# Fitting a nanobody to a MerR-type protein surface

A site that mixes charged side chains, exposed backbone and hydrophobic surface is demanding, because a binder must cover the greasy parts without stranding polar groups away from water. The HTH merR-type domain-containing protein from Pediococcus ethanolidurans presented such a site to a 117-residue nanobody. All structures and binding effects described here came from computational prediction, not from laboratory measurement.

Target sequence: MKIKDAAKLIGIPTETIYYYERAGIIPKVGRDKSGYRDYQTSDLNWLFMVKRFRQTGFSVASIKRFTDMLVSPEDHREEEKQFLNNQLAEVDQKIIALQESKAMLKYKIETFDYHLGLANDKEHPTPEKMWENPNFNLD

Starting nanobody: QVQLAESGGGLVQPGGSLRLSCSASGGDFSRLRLGWYRQAPGKQRELVASIYGGGDDKTNYADSVKGRFTISRDNVEKRVYLEMNNLKPEDTAVYYCNARDLFWDYWGQGTQVTVSS

Numbering runs sequentially along each chain rather than following an antibody scheme. Mutations always belong to the nanobody, whose binding loops are CDR1, CDR2 and CDR3.

## S50Y/L102I

Ser50 in CDR2 lay against the target's Pro73 and hydrogen-bonded to its backbone, while Leu102 in CDR3 rested on the target's Asn45, Trp46 and Met49. Compared with the starting design, S50Y/L102I was predicted to reduce affinity.

No reliable binding pose emerged, and the variant was dropped. Tyrosine may have crowded the proline, or isoleucine may have fitted poorly against the helix.

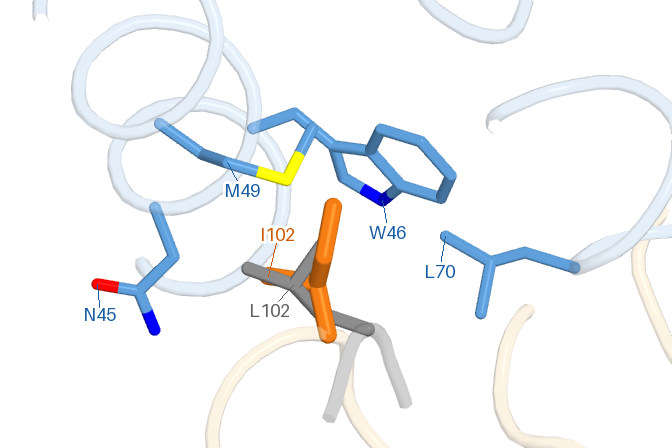
L102I, with the old side chain in gray, the new one in orange, and target residues Asn45, Trp46, Met49 and Leu70 in blue. Throughout, dashed lines are the polar contacts of just the one model drawn; the text counts only contacts that most of the models share.

## R33T/Y52F

Arg33 in CDR1 hydrogen-bonded to the target backbone at Ser72 and Pro73, near the target's similarly charged Arg77. Tyr52 in CDR2 touched the target's Val71 and Pro73. The binder with R33T/Y52F was a comparable predicted hit to the starting design, which was retained.

Thr33 bonded to the backbone of Val71, and Phe52 contacted Val71 through Pro73. Easing charge repulsion may have offset losses elsewhere, including some packing by the binder's Leu102.

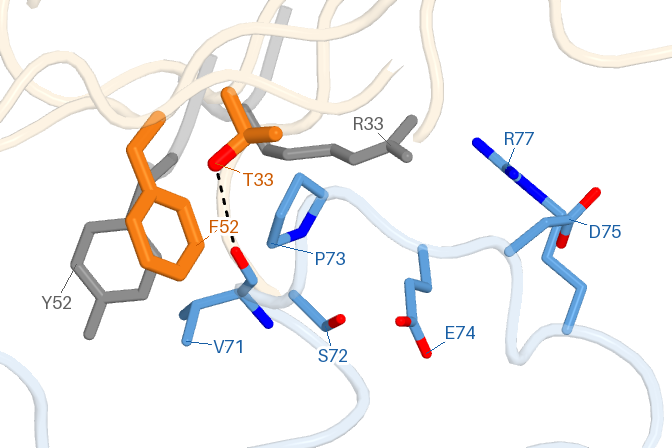
R33T/Y52F beside target residues Val71 through Asp75 and Arg77.

## R33K/G54M

Lysine replaced the backbone-binding Arg33, and methionine replaced Gly54 in CDR2, which only grazed the target's Lys28. Carrying R33K/G54M, the binder formed a stronger modelled interaction than the starting design, and both mutations were kept.

Lys33 bonded to the target backbone at Ser72 and Glu74 and leaned on Pro73, without arginine's close approach to Arg77. Met54 covered the target's Lys28 and Val29. Reduced repulsion and added packing could each have contributed.

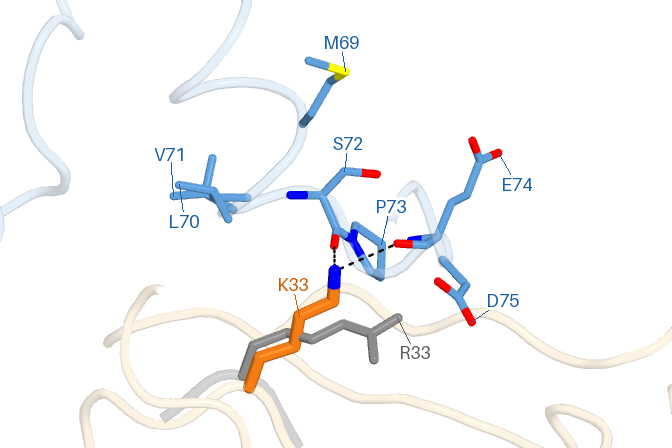
R33K beside the target segment from Met69 to Asp75.

## K33R/S50L

Lys33 and Ser50 both hydrogen-bonded to backbone in the target's Ser72 to Glu74 stretch. Against the target, the K33R/S50L variant was predicted to perform far worse than the best design so far.

The nanobody could not be placed with confidence. Arginine had been compatible with the starting pose, so suspicion fell more on leucine, which added bulk and removed a hydroxyl beside the target's Pro73.

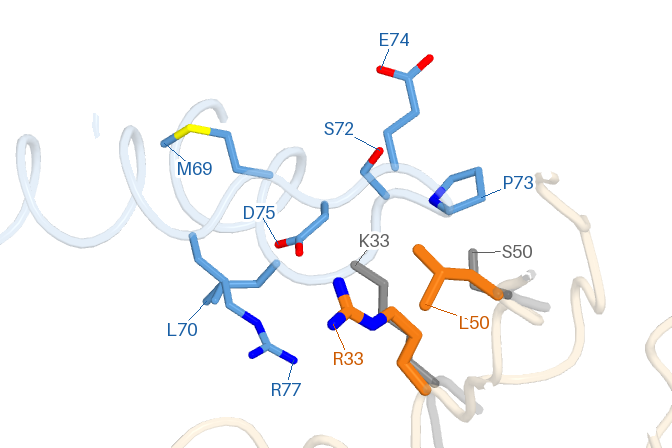
K33R/S50L with nearby target residues, including Ser72, Pro73, Glu74 and Arg77.

## D101I/F103R

In CDR3, Asp101 brushed the target's Ser42, and Phe103 nestled among the target's Trp46, Met49 and Phe66. In the prediction, the D101I/F103R variant seemed to bind less strongly than the best design so far.

There was no trustworthy pose to inspect. A plausible cause was the arginine, since moving a charge from water into hydrophobic surroundings is costly.

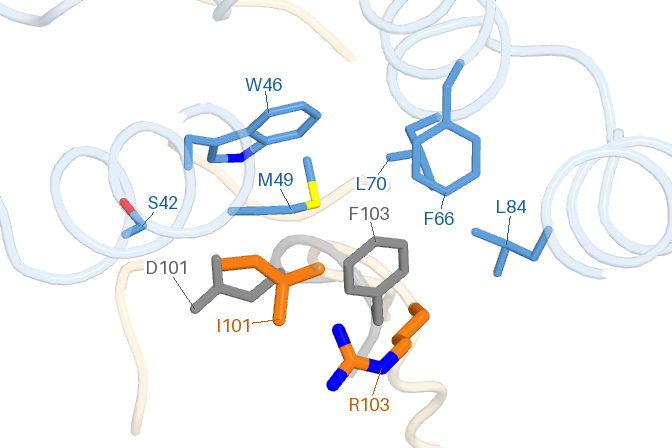
D101I/F103R with target residues Ser42, Trp46, Met49, Phe66, Leu70 and Leu84.

## D57V/D101V

Asp57 in CDR2 had no persistent target contact, and Asp101 only skimmed the target's Ser42. Versus the best design so far, D57V/D101V was predicted to bind better, and both valines were carried forward.

Val57 still lacked a steady partner, and Val101 lightly touched the target's Ser42 and Trp46. The binder's Phe103 exchanged contact with Trp46 for the target's Leu84. These small shifts did not clearly explain the gain, although removing a charge from the interface edge may have helped.

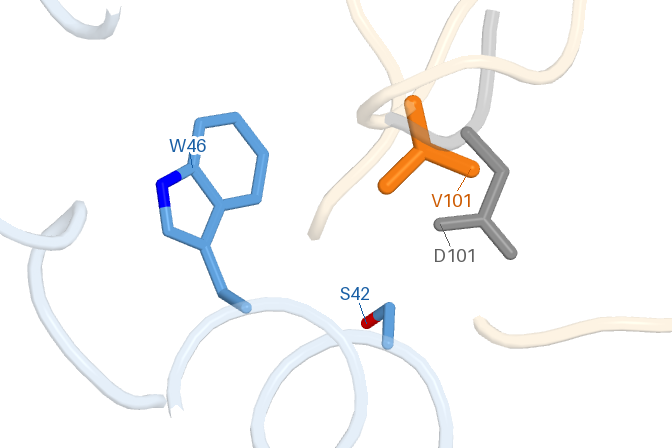
D101V beside target residues Ser42 and Trp46.

## R31K/L102V

Arg31 in CDR1 formed a salt bridge with the target's Asp43, lay against Gln40 and bonded to the backbone of Asp38. Leu102 still sat on the target's Asn45, Trp46 and Met49. Compared with the best design so far, R31K/L102V was predicted to reduce affinity sharply.

Lys31 kept the salt bridge but traded Asp38 and Gln40 for the target's Lys28 backbone. Val102 retained leucine's partners, while hydrogen bonds to the target's Asp75 and Arg77 disappeared elsewhere. Lysine preserves charge but lacks arginine's broad hydrogen-bonding head, which may have mattered alongside valine's smaller size.

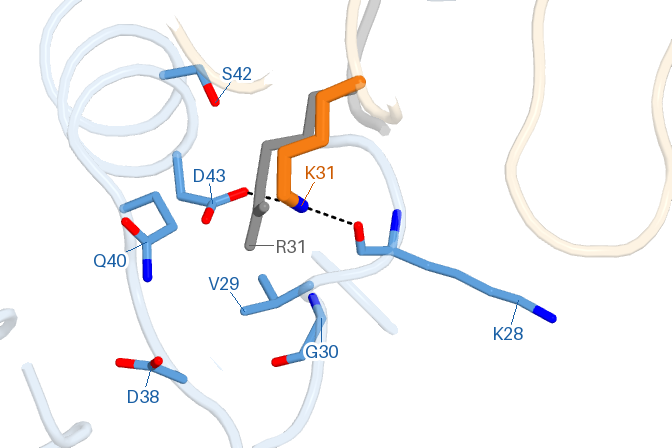
R31K with target residues including Lys28, Asp38, Gln40 and Asp43.

## N98A/L102V

Here the shortening of the helix-facing Leu102 accompanied a mutation of Asn98 in CDR3, which hydrogen-bonded to the target's Arg77. The binder with N98A/L102V was a weaker predicted hit than the best design so far.

Ala98 lost that bond, and the binder's Phe103 shifted from the target's Leu84 to Leu70. Val102 again kept the same neighbours, though perhaps it filled the space less well. Either mutation could have caused the decline.

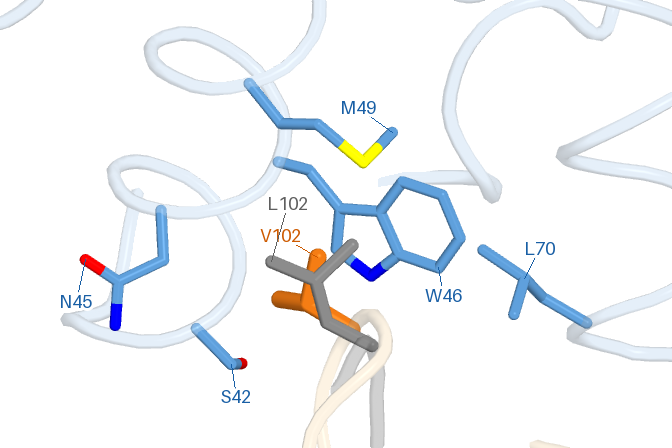
L102V with target residues Ser42, Asn45, Trp46, Met49 and Leu70.

## S30D/D105E

Ser30 in CDR1 made no lasting target contact, whereas Asp105 in CDR3 formed a salt bridge with the target's Arg77. Carrying S30D/D105E, the binder formed a stronger computed interaction than the best design so far, and took its place.

Glu105 maintained the bridge, and Asp30 found no steady partner. The binder's Asp28 gained a bond to the target's Ser42 backbone, while its Tyr37 and Asn98 lost bonds to the target's Asp75 and Arg77, respectively. Glutamate's longer reach may have let the nanobody settle better, but the contacts left the cause uncertain.

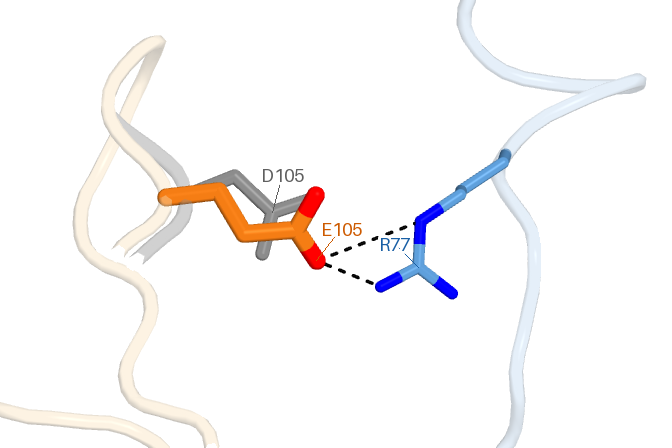
D105E beside target residue Arg77.

## R31N/K58N

Arg31 engaged the target's Asp38, Gln40 and Asp43, and Lys58 in CDR2 rested on the target's Pro73. The R31N/K58N variant was predicted to perform worse against the target than the best design so far.

Asn58 preserved the proline contact. Asn31 hydrogen-bonded to the target's Ser42 and Asp43 but could not form a salt bridge, making the loss of arginine's charge and reach the likelier explanation.

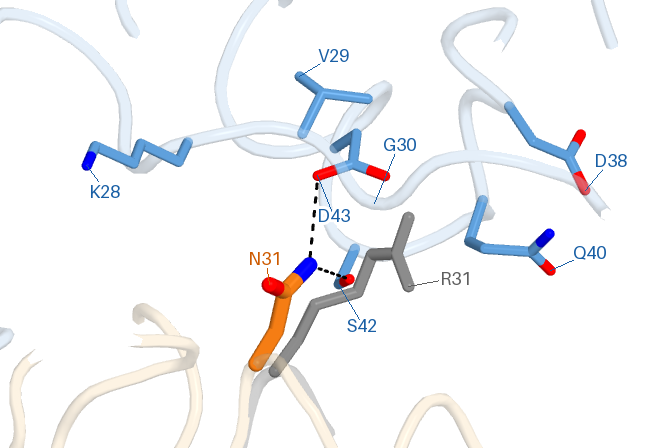
R31N with target residues including Asp38, Gln40, Ser42 and Asp43.

## R31H/Y52F

Histidine replaced Arg31, the partner of the target's Asp43, and phenylalanine replaced Tyr52, which lay on the target's Val71. As modelled, the R31H/Y52F variant seemed to bind much less strongly than the best design so far.

Phe52 still touched Val71. His31 hydrogen-bonded to Asp43 and the target's Lys28 backbone, without a salt bridge. The binder's Asp28 lost its bond to the target's Ser42 backbone and approached the negative Asp43. Since Y52F had appeared earlier in a neutral pair, histidine was the stronger suspect.

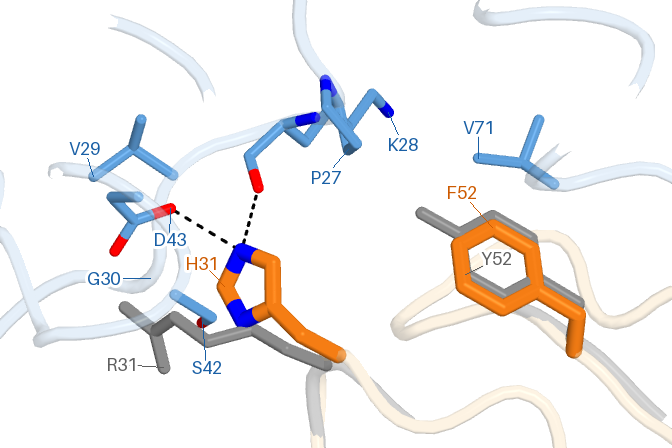
R31H/Y52F with target residues including Lys28, Ser42, Asp43 and Val71.

## D28Q/V101N

Asp28 in CDR1 touched the target's Gln40 and bonded to both the side chain and backbone of Ser42. Val101 grazed the target's Ser42 and Trp46. Compared with the best design so far, D28Q/V101N was predicted to reduce affinity greatly.

Gln28 kept aspartate's contacts and added a bond to Gln40, while Asn101 had no stable partner. The binder's Phe103 and Trp104 lost contact with the target's Phe66 and Asn45, respectively. Disturbed CDR3 packing may have outweighed the extra hydrogen bonding.

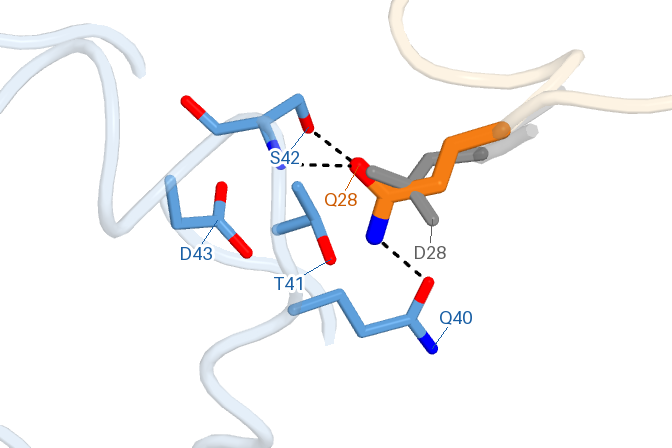
D28Q beside target residues Gln40, Thr41, Ser42 and Asp43.

## R31L/R100K

Arg31 paired with the target's Asp43, and Arg100 in CDR3 paired with the target's Glu80, close to its positive Arg77. The binder with R31L/R100K was a far weaker predicted hit than the best design so far.

Leu31 lay against the target's Pro27, Ser42 and Asp43, offering nothing to balance the acid. Lys100 remained near Arg77 but no longer bridged to Glu80. Losing these charge pairs probably drove the drop.

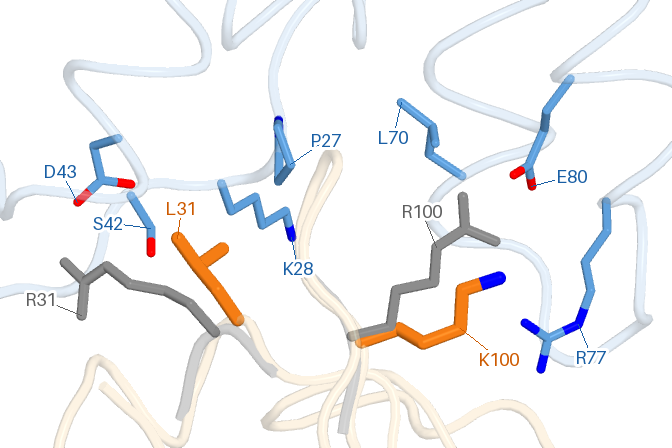
R31L/R100K with target residues including Pro27, Asp43, Arg77 and Glu80.

## S50T/Y52D

Ser50 touched the target's Pro73 and bonded to its backbone, while Tyr52 covered the target's Val71. Carrying S50T/Y52D, the binder formed a much weaker modelled interaction than the best design so far.

Thr50 reproduced serine's contacts, but Asp52 scarcely reached Val71, and the binder's Met54 lost the target's Gly30. Putting a short acid in place of a ring beside valine seemed the main liability, though threonine's extra methyl could also have contributed.

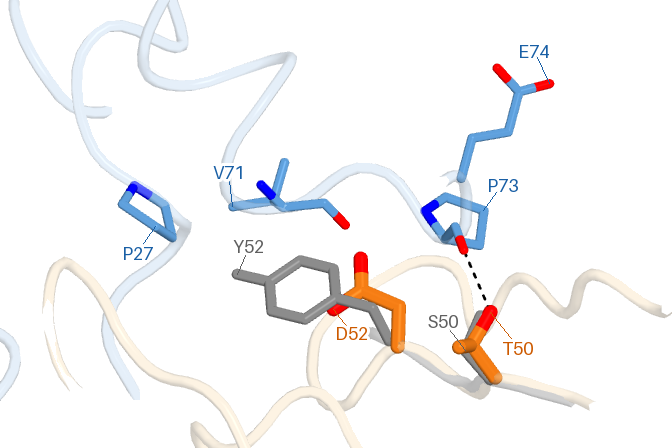
S50T/Y52D with target residues Pro27, Val71, Pro73 and Glu74.

## F103L/E105D

Phe103 contacted the target's Met49, Phe66 and Leu84, and Glu105 paired with the target's Arg77. Versus the best design so far, F103L/E105D was predicted to bind far worse.

Leu103 touched the target's Phe66 and Leu70 but missed Met49 and Leu84, while Asp105 kept the salt bridge. Leucine probably spanned the patch less well than a ring, although reversing D105E may have added to the cost.

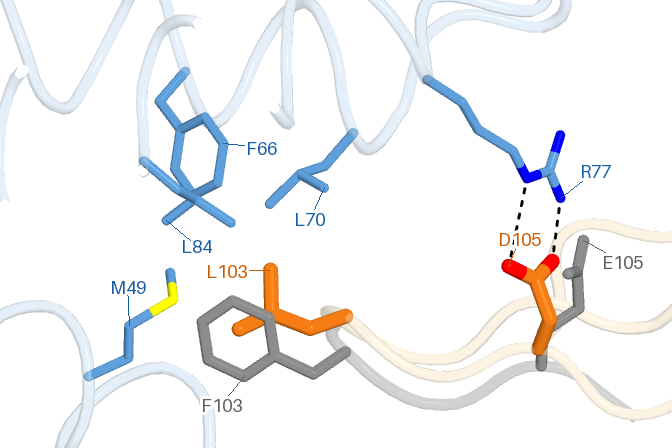
F103L/E105D with target residues Met49, Phe66, Leu70, Arg77 and Leu84.

## D56Y/R100Y

Asp56 in CDR2 had no consistent target contact, and Arg100 bridged to the target's Glu80 beside Arg77. Against the target, the D56Y/R100Y variant was expected to perform much worse than the best design so far.

Tyr56 remained unengaged. Tyr100 lay along Arg77 and Glu80 and hydrogen-bonded to the latter, while the binder's Trp104 left the target's Asn45. The salt bridge may have been worth more than the relief from repulsion, though an indirect effect of Tyr56 remained possible.

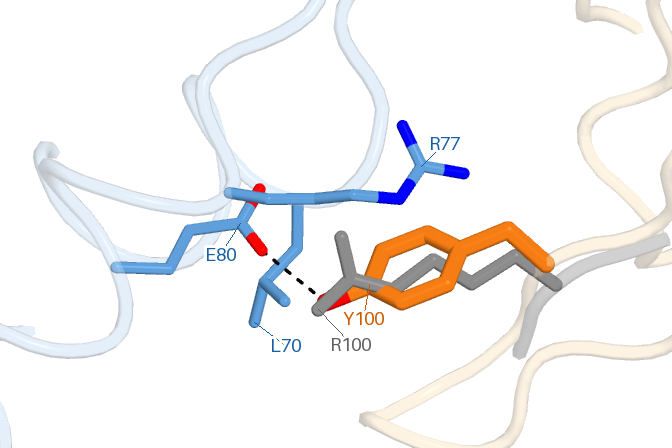
R100Y beside target residues Leu70, Arg77 and Glu80.

## The resulting design and the target's preferences

The best design overall carried S30D/R33K/G54M/D57V/D101V/D105E. It was predicted to bind far better than the start, with moderate confidence in its modelled interface.

Final sequence: QVQLAESGGGLVQPGGSLRLSCSASGGDFDRLKLGWYRQAPGKQRELVASIYGMGDVKTNYADSVKGRFTISRDNVEKRVYLEMNNLKPEDTAVYYCNARVLFWEYWGQGTQVTVSS

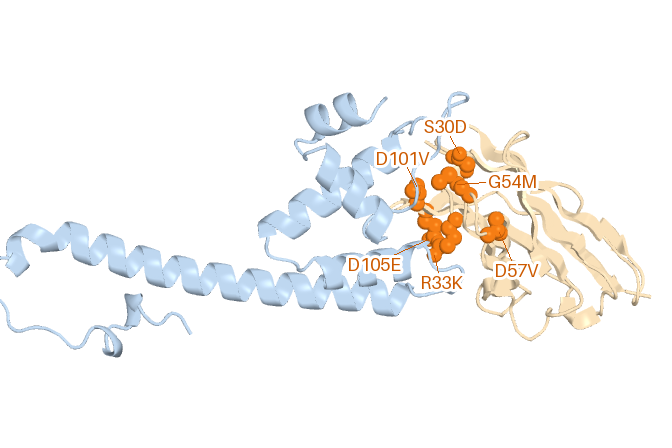
The whole final complex, with the target in pale blue, the binder in pale orange, and side chains that differ from the start as orange spheres.

Because mutations came in pairs, preferences at single positions remained inferences. The predictions favored long, complementary charged side chains: Arg31 against the target's Asp43, Arg100 against its Glu80, and Glu105 against its Arg77. On the target's helices, they favored hydrophobic bulk from Leu102 and the aromatic Phe103, with valine alongside at binder position 101.

Around the target's Leu70 to Glu74, the favored binder had Lys33 donating hydrogen bonds to backbone, a small hydroxyl-bearing Ser50, and an aromatic ring at position 52. Its Met54 covered the target's Lys28 to Gly30, and its Asp28 bonded to the target's Ser42. The binder's Asp30 and Val57 came along without an evident contact role.

The predictions argued against replacing the binder's Arg31 or Arg100, even with lysine, and against bulk at position 50, a short acid at 52, a beta-branched residue at 102, or a smaller or charged side chain at 103.